Researcher: The target is NAD(P)H-dependent oxidoreductase subunit E from Bacillota, possibly just one domain.

Target sequence: MKIEICVGSSCTMMSAMNILDYFEDWAENMRERAEEAEVEIEEIEVIPIKCRRNCKGAYDASPVVYINGEIIENANNDKILEEIFKVYDFKGLM

Starting binder: SELPFEKELREFLIDMAEFIIERKKKDPNIKFDLEEILEQIKKNIKHMAREYLGLDLSDDDFTLILEIDKDNNVLFYVKFKSGAEVYVYVRAN

A model of the two together, with the target as the first chain:
Amino acid sequence: MKIEICVGSSCTMMSAMNILDYFEDWAENMRERAEEAEVEIEEIEVIPIKCRRNCKGAYDASPVVYINGEIIENANNDKILEEIFKVYDFKGLM
Amino acid sequence: SELPFEKELREFLIDMAEFIIERKKKDPNIKFDLEEILEQIKKNIKHMAREYLGLDLSDDDFTLILEIDKDNNVLFYVKFKSGAEVYVYVRAN
């Protein structure tokens, strides 16, 4: 699963770096839980990305996150987790 | 300069300055939480250092200054312990 977090100027102004920190920590916790449980999980990639122009001229869309290429506008941790629950097999770790 | 991500950082700070200027034009009474903005920029700088250099910088490894004057011109200044510097000045007009 690929979580791409826009860290361009507009998204940074809207606290995107906090989202990035949260999901980097979340992904590491998932890897640790999987290791302790001796369970194989799908790789979790958390990637800061440059602005892809999806919020150009419309600050109302910031911050922007993509999960497996699907855009989330006005993202927050809860919205992102909700989308993750739809697509990610937790193998009983959550 | 010896900073591998200097161009990326400069472009980011120019875009940030332009964003601040445009928001002030649209709403002259807007109040930016400068402390939060600076904290977010510092986190972004640390990510650039990790990506390009494999280094985990702390807040003590660089200085970040943001100044907005009464004419809404924006200045950013970053100085790293290595001696590398990035200076950005964007005029509102």

Modeller: All structures and binding effects here are predictions from modelled interfaces, not measurements.

Researcher: Binder Lys43, in helix 2, rests against target Met17, hydrogen-bonds to Asn18 and forms a salt bridge with Asp21. Does mutating lysine 43 to arginine tighten the hold?

Modeller: Seemingly not; the predicted grip loosens, and the mutant has no reliable placement. Arginine keeps the charge, so its broader tip may be the problem.

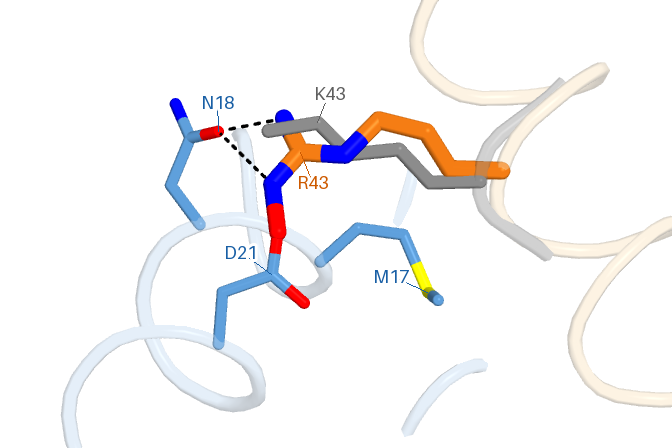
Lysine 43 to arginine beside Met17, Asn18 and Asp21, with the old side chain gray, the new one orange and target residues blue. Only one of the repeated predictions is pictured each time, with dashes for its possible hydrogen bonds; the description keeps to bonds found in a majority of the models.

Researcher: Binder Glu36, on the same helix, hydrogen-bonds to target Ser15. What happens with glutamate 36 to arginine plus lysine 43 to glutamate?

Modeller: Predicted binding decreases, and the pose becomes uncertain. Both charges reverse, so this pair alone can't tell us which matters.

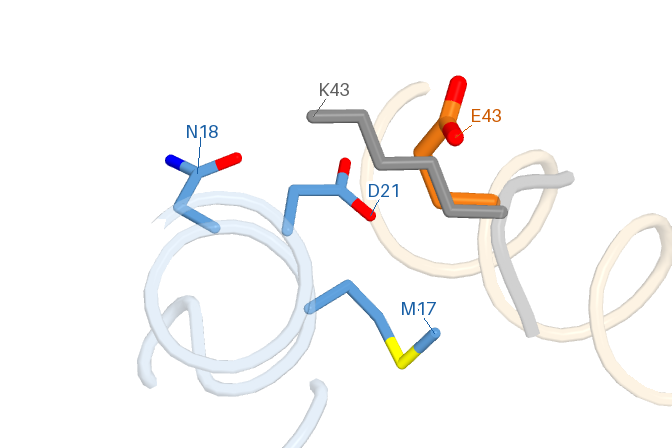
Lysine 43 to glutamate near target Met17, Asn18 and Asp21.

Researcher: Assess whether lysine 43 to glutamate alone, replacing the partner of target Asp21, damages binding.

Modeller: It does; modelled binding suffers, without a dependable pose. Repulsion probably replaces the salt bridge, which could also explain the previous mutant.

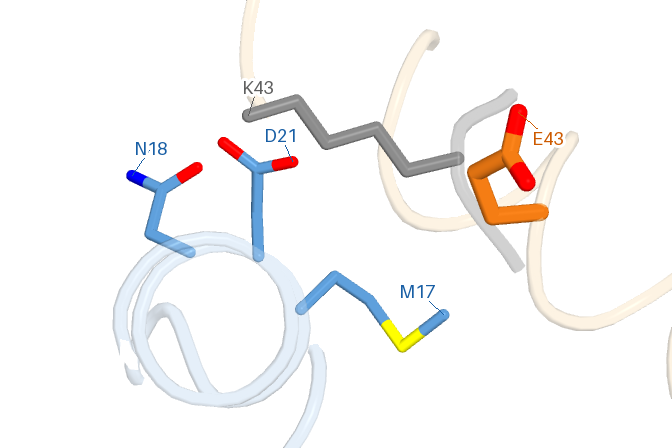
Lysine 43 to glutamate alone, with target Met17, Asn18 and Asp21.

Researcher: Binder Ile20, in helix 1, grazes target Met13. Binder Asn44, in helix 2, hydrogen-bonds to target Thr12 and the Val7 backbone, and touches Met17. True or false: isoleucine 20 to methionine with asparagine 44 to aspartate changes binding very little.

Modeller: False; predicted binding deteriorates, leaving the arrangement unclear. Losing the asparagine amide is a plausible cause, though methionine could contribute.

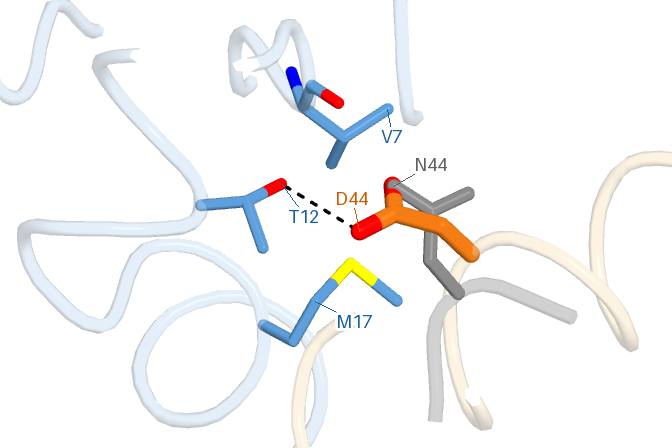
Asparagine 44 to aspartate near target Val7, Thr12 and Met17.

Researcher: Binder Ile37, in helix 2, lies against target Met13. Should isoleucine 37 to methionine with lysine 43 to tyrosine be avoided?

Modeller: Yes, expected binding drops, and no convincing pose emerges. Tyrosine cannot form the salt bridge to target Asp21, but the methionine's share is unknown.

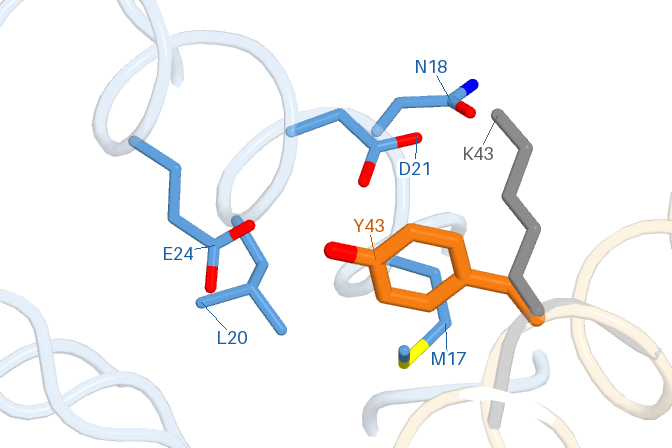
Lysine 43 to tyrosine, overlaid on the earlier pose, near target Met17, Asn18 and Asp21.

Researcher: Binder Ile41, in helix 2, only brushes target Thr12. Does isoleucine 41 to serine hold on more tightly?

Modeller: Seemingly not; the modelled grip weakens and the placement is doubtful. That faint contact explains little. Perhaps isoleucine supports the binder's own hydrophobic packing, which small, polar serine cannot.

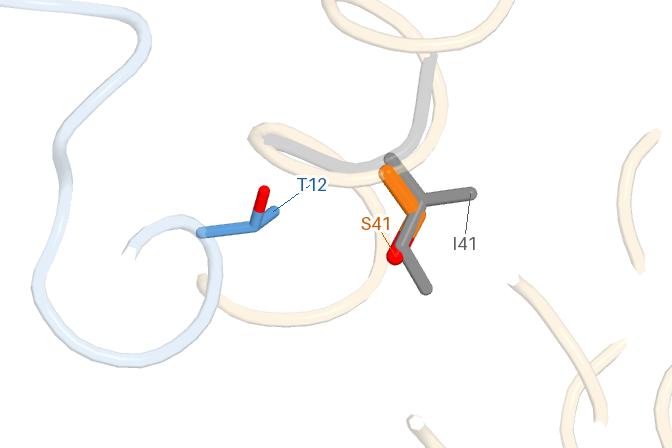
Isoleucine 41 to serine beside target Thr12.

Researcher: Binder Met16, in helix 1, touches target Ser9, Thr12 and Met13, and its backbone hydrogen-bonds to Ser9. What follows from methionine 16 to histidine with isoleucine 37 to serine?

Modeller: Computed binding decreases, with no trustworthy pose. Both mutations put polar groups near target Met13, which may prefer nonpolar neighbours.

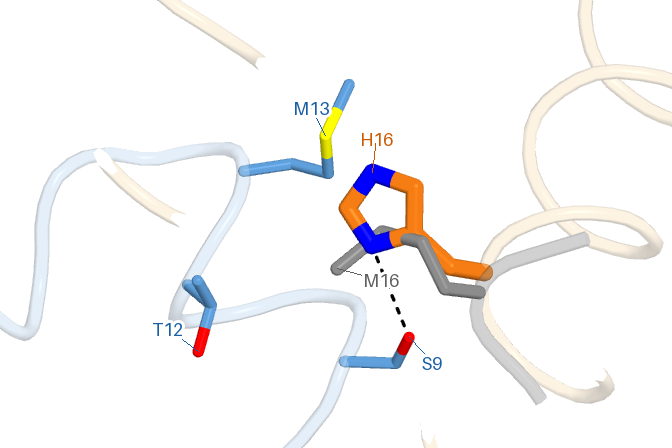
Methionine 16 to histidine near target Ser9, Thr12 and Met13.

Researcher: In binder helix 1, Phe12 covers target Ser9 and Thr12, with its backbone hydrogen-bonded to Ser9, while Asp15 skims Ser9. Do phenylalanine 12 to methionine and aspartate 15 to glutamine together damage binding?

Modeller: They do in the prediction, and the pose is unresolved. Flexible methionine may replace the flat ring poorly, although neither mutation is isolated.

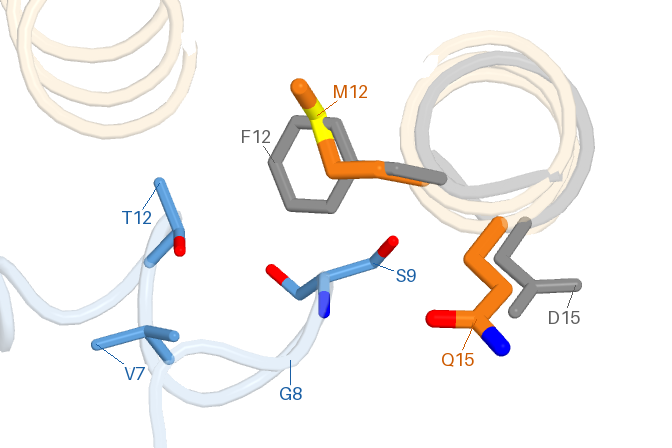
Phenylalanine 12 to methionine and aspartate 15 to glutamine, overlaid on the earlier pose, near target Val7, Gly8, Ser9 and Thr12.

Researcher: Binder Glu22, in helix 1, just reaches target Tyr59. True or false: glutamate 22 to arginine makes little difference.

Modeller: False; predicted binding worsens, and the placement is unreliable. So light a contact doesn't explain that.

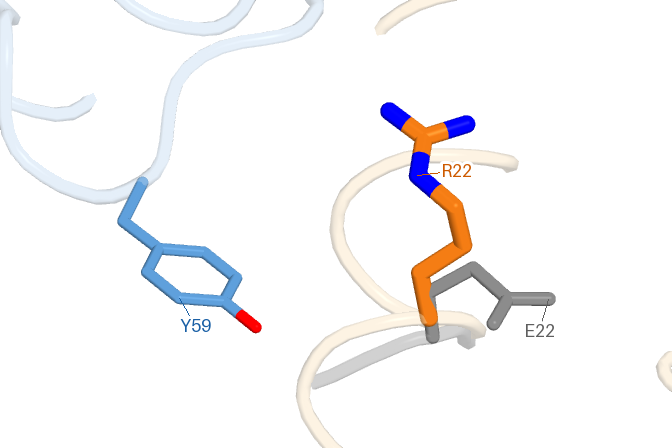
Glutamate 22 to arginine beside target Tyr59.

Researcher: Binder Met16 and Ile20 both reach target Met13. Should I avoid methionine 16 to glutamine with isoleucine 20 to valine?

Modeller: Yes, modelled binding falls, with no settled pose. Glutamine is about as long as methionine but polar, and may be costly to bury. Valine's role can't be separated.

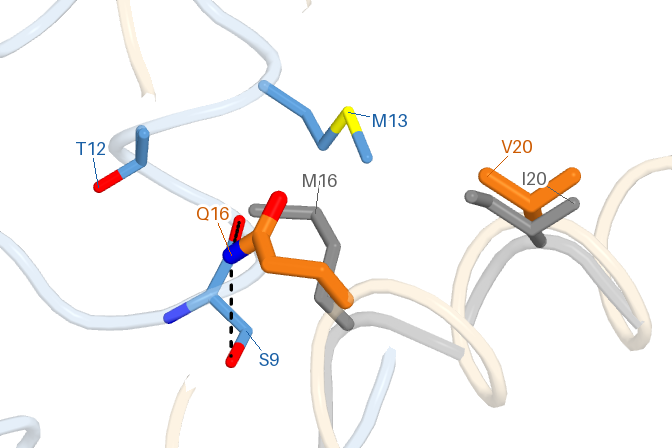
Methionine 16 to glutamine and isoleucine 20 to valine near target Ser9, Thr12 and Met13.

Researcher: Binder Phe19, in helix 1, contacts target Ser10, Met13 and Tyr59. Does phenylalanine 19 to alanine, with isoleucine 37 to arginine beside Met13, grip more tightly?

Modeller: Seemingly not; the predicted grip stays similar, so the running best is still the start. Ala19 retains only target Tyr59. Arg37 lies along target Met13 and hydrogen-bonds to its backbone, possibly offsetting the lost ring.

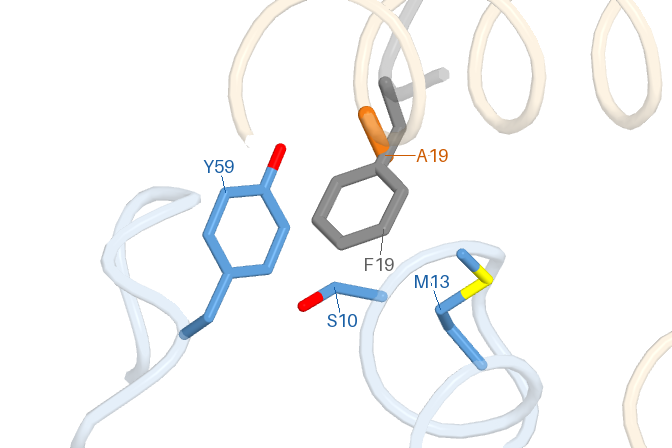
Phenylalanine 19 to alanine with target Ser10, Met13 and Tyr59.

Researcher: What about asparagine 44 to aspartate alone, at the hydrogen bonds to target Val7 and Thr12?

Modeller: Predicted binding decreases, and the pose is uncertain, even without the mutation at 20. Aspartate has a similar shape but cannot donate hydrogen bonds, and its charge is probably unwelcome beside target Met17.

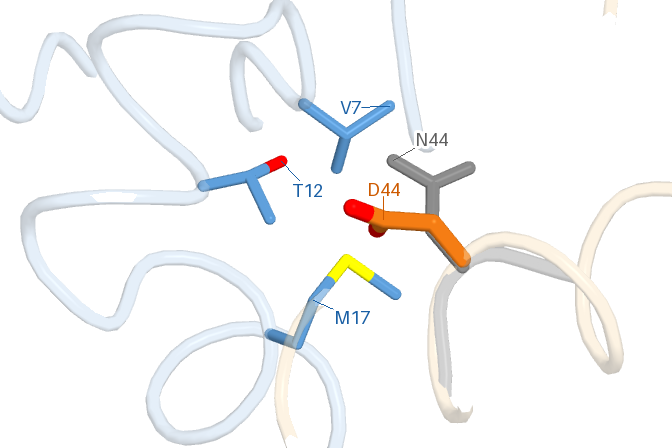
Asparagine 44 to aspartate, overlaid on the earlier pose, near target Val7, Thr12 and Met17.

Researcher: Assess whether aspartate 15 to threonine, by target Ser9, plus phenylalanine 19 to tryptophan, by Ser10, Met13 and Tyr59, damages binding.

Modeller: It does; computed binding suffers, with no clear placement. Tryptophan may crowd the site, or branched threonine may destabilize the helix.

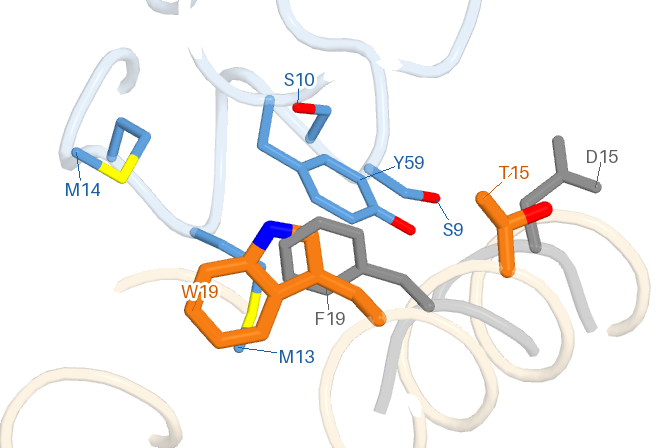
Phenylalanine 19 to tryptophan and aspartate 15 to threonine near target Ser9, Ser10, Met13, Met14 and Tyr59.

Researcher: True or false: aspartate 15 to glycine, at that light contact with target Ser9, changes binding very little.

Modeller: False; predicted binding improves, and this becomes the running best. Gly15 still only skims Ser9, so contacts don't explain the gain. Removing the side chain may ease the approach to the target.

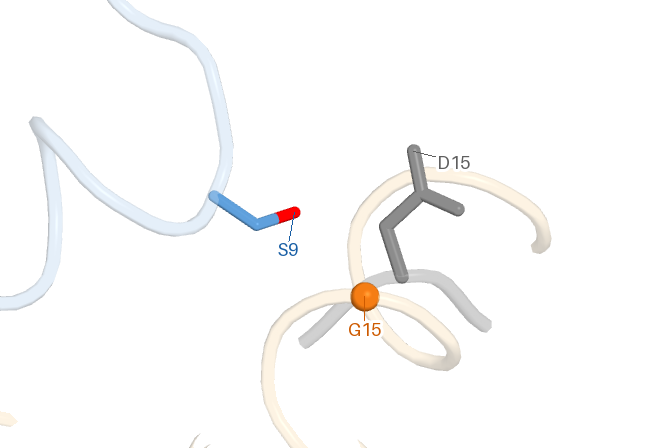
Aspartate 15 to glycine beside target Ser9.

Researcher: In that design, binder Met16 touches target Ser9, Thr12 and Met13, and Ile20 grazes Met13. Should methionine 16 to alanine with isoleucine 20 to valine be avoided?

Modeller: No, it greatly boosts predicted binding, and both mutations join the running best. Ala16 keeps only target Met13, which Val20 still grazes. Binder Phe19 gains target Met14, and binder Ile41 gains Met13 while Phe32 loses it. Smaller side chains may let the surfaces settle closer. Valine also accompanied Gln16, which hints that alanine matters, but that mutant lacked Gly15.

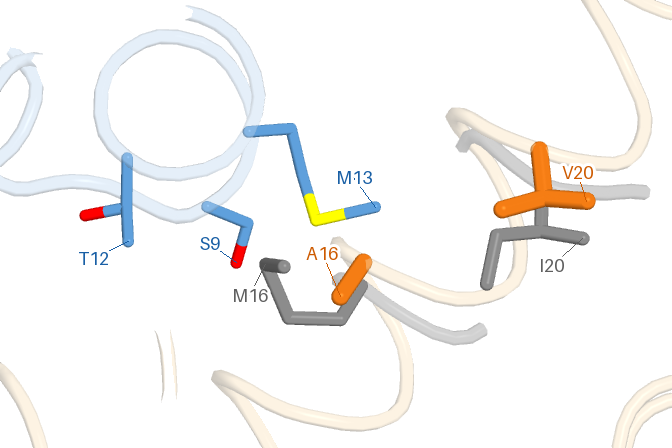
Methionine 16 to alanine and isoleucine 20 to valine with target Ser9, Thr12 and Met13.

Researcher: In binder helix 2, Glu39 has no consistent target contact and His47 touches target Pro48. Does glutamate 39 to aspartate with histidine 47 to leucine tighten the hold?

Modeller: Seemingly yes; the modelled grip strengthens, and both are kept. Leu47 meets target Met17 as well as Pro48, Asp39 brushes target Asn18, and binder Glu8 gains a salt bridge with target Lys50. Leucine plausibly suits that nonpolar patch, though the pair shares the credit.

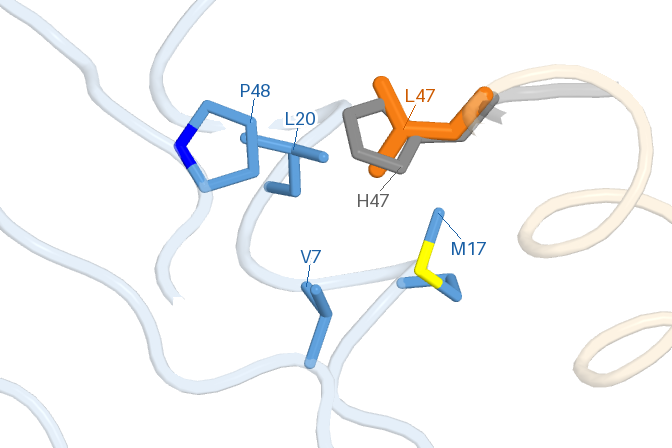
Histidine 47 to leucine near target Val7, Met17, Leu20 and Pro48.

Researcher: Which design is best overall?

Modeller: This last one, carrying Gly15, Ala16, Val20, Asp39 and Leu47. Its modelled interface is confident, and it is predicted to bind far better than the start.

Final binder: SELPFEKELREFLIGAAEFVIERKKKDPNIKFDLEEILDQIKKNIKLMAREYLGLDLSDDDFTLILEIDKDNNVLFYVKFKSGAEVYVYVRAN

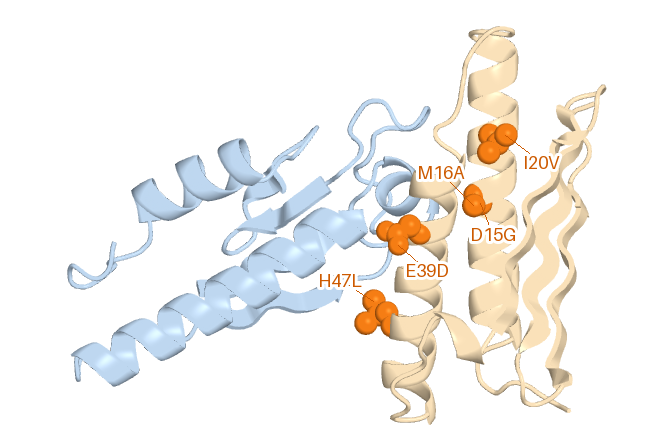
The final complex, with the target pale blue, the binder pale orange and the mutated side chains as orange spheres.

Researcher: What does this target want from a binder?

Modeller: The predictions favor nonpolar cover for its methionines: binder Ala16, Phe19, Ile37 and Ile41 around target Met13, and Leu47 against Met17 and Pro48. Binder Phe12 covers target Gly8, Ser9 and Thr12. Small residues are favored at binder positions 15, 16 and 20, the latter two as a pair.

The favored polar anchors are binder Lys43 for target Asp21 and binder Asn44 for target Val7 and Thr12. Binder Gln40 and Glu36 add hydrogen bonds around target Asn18, though neither is mutated alone.

The predictions argue against arginine or glutamate at binder position 43, aspartate at 44, serine at 41 and arginine at 22, and, less directly, against larger polar residues at 16.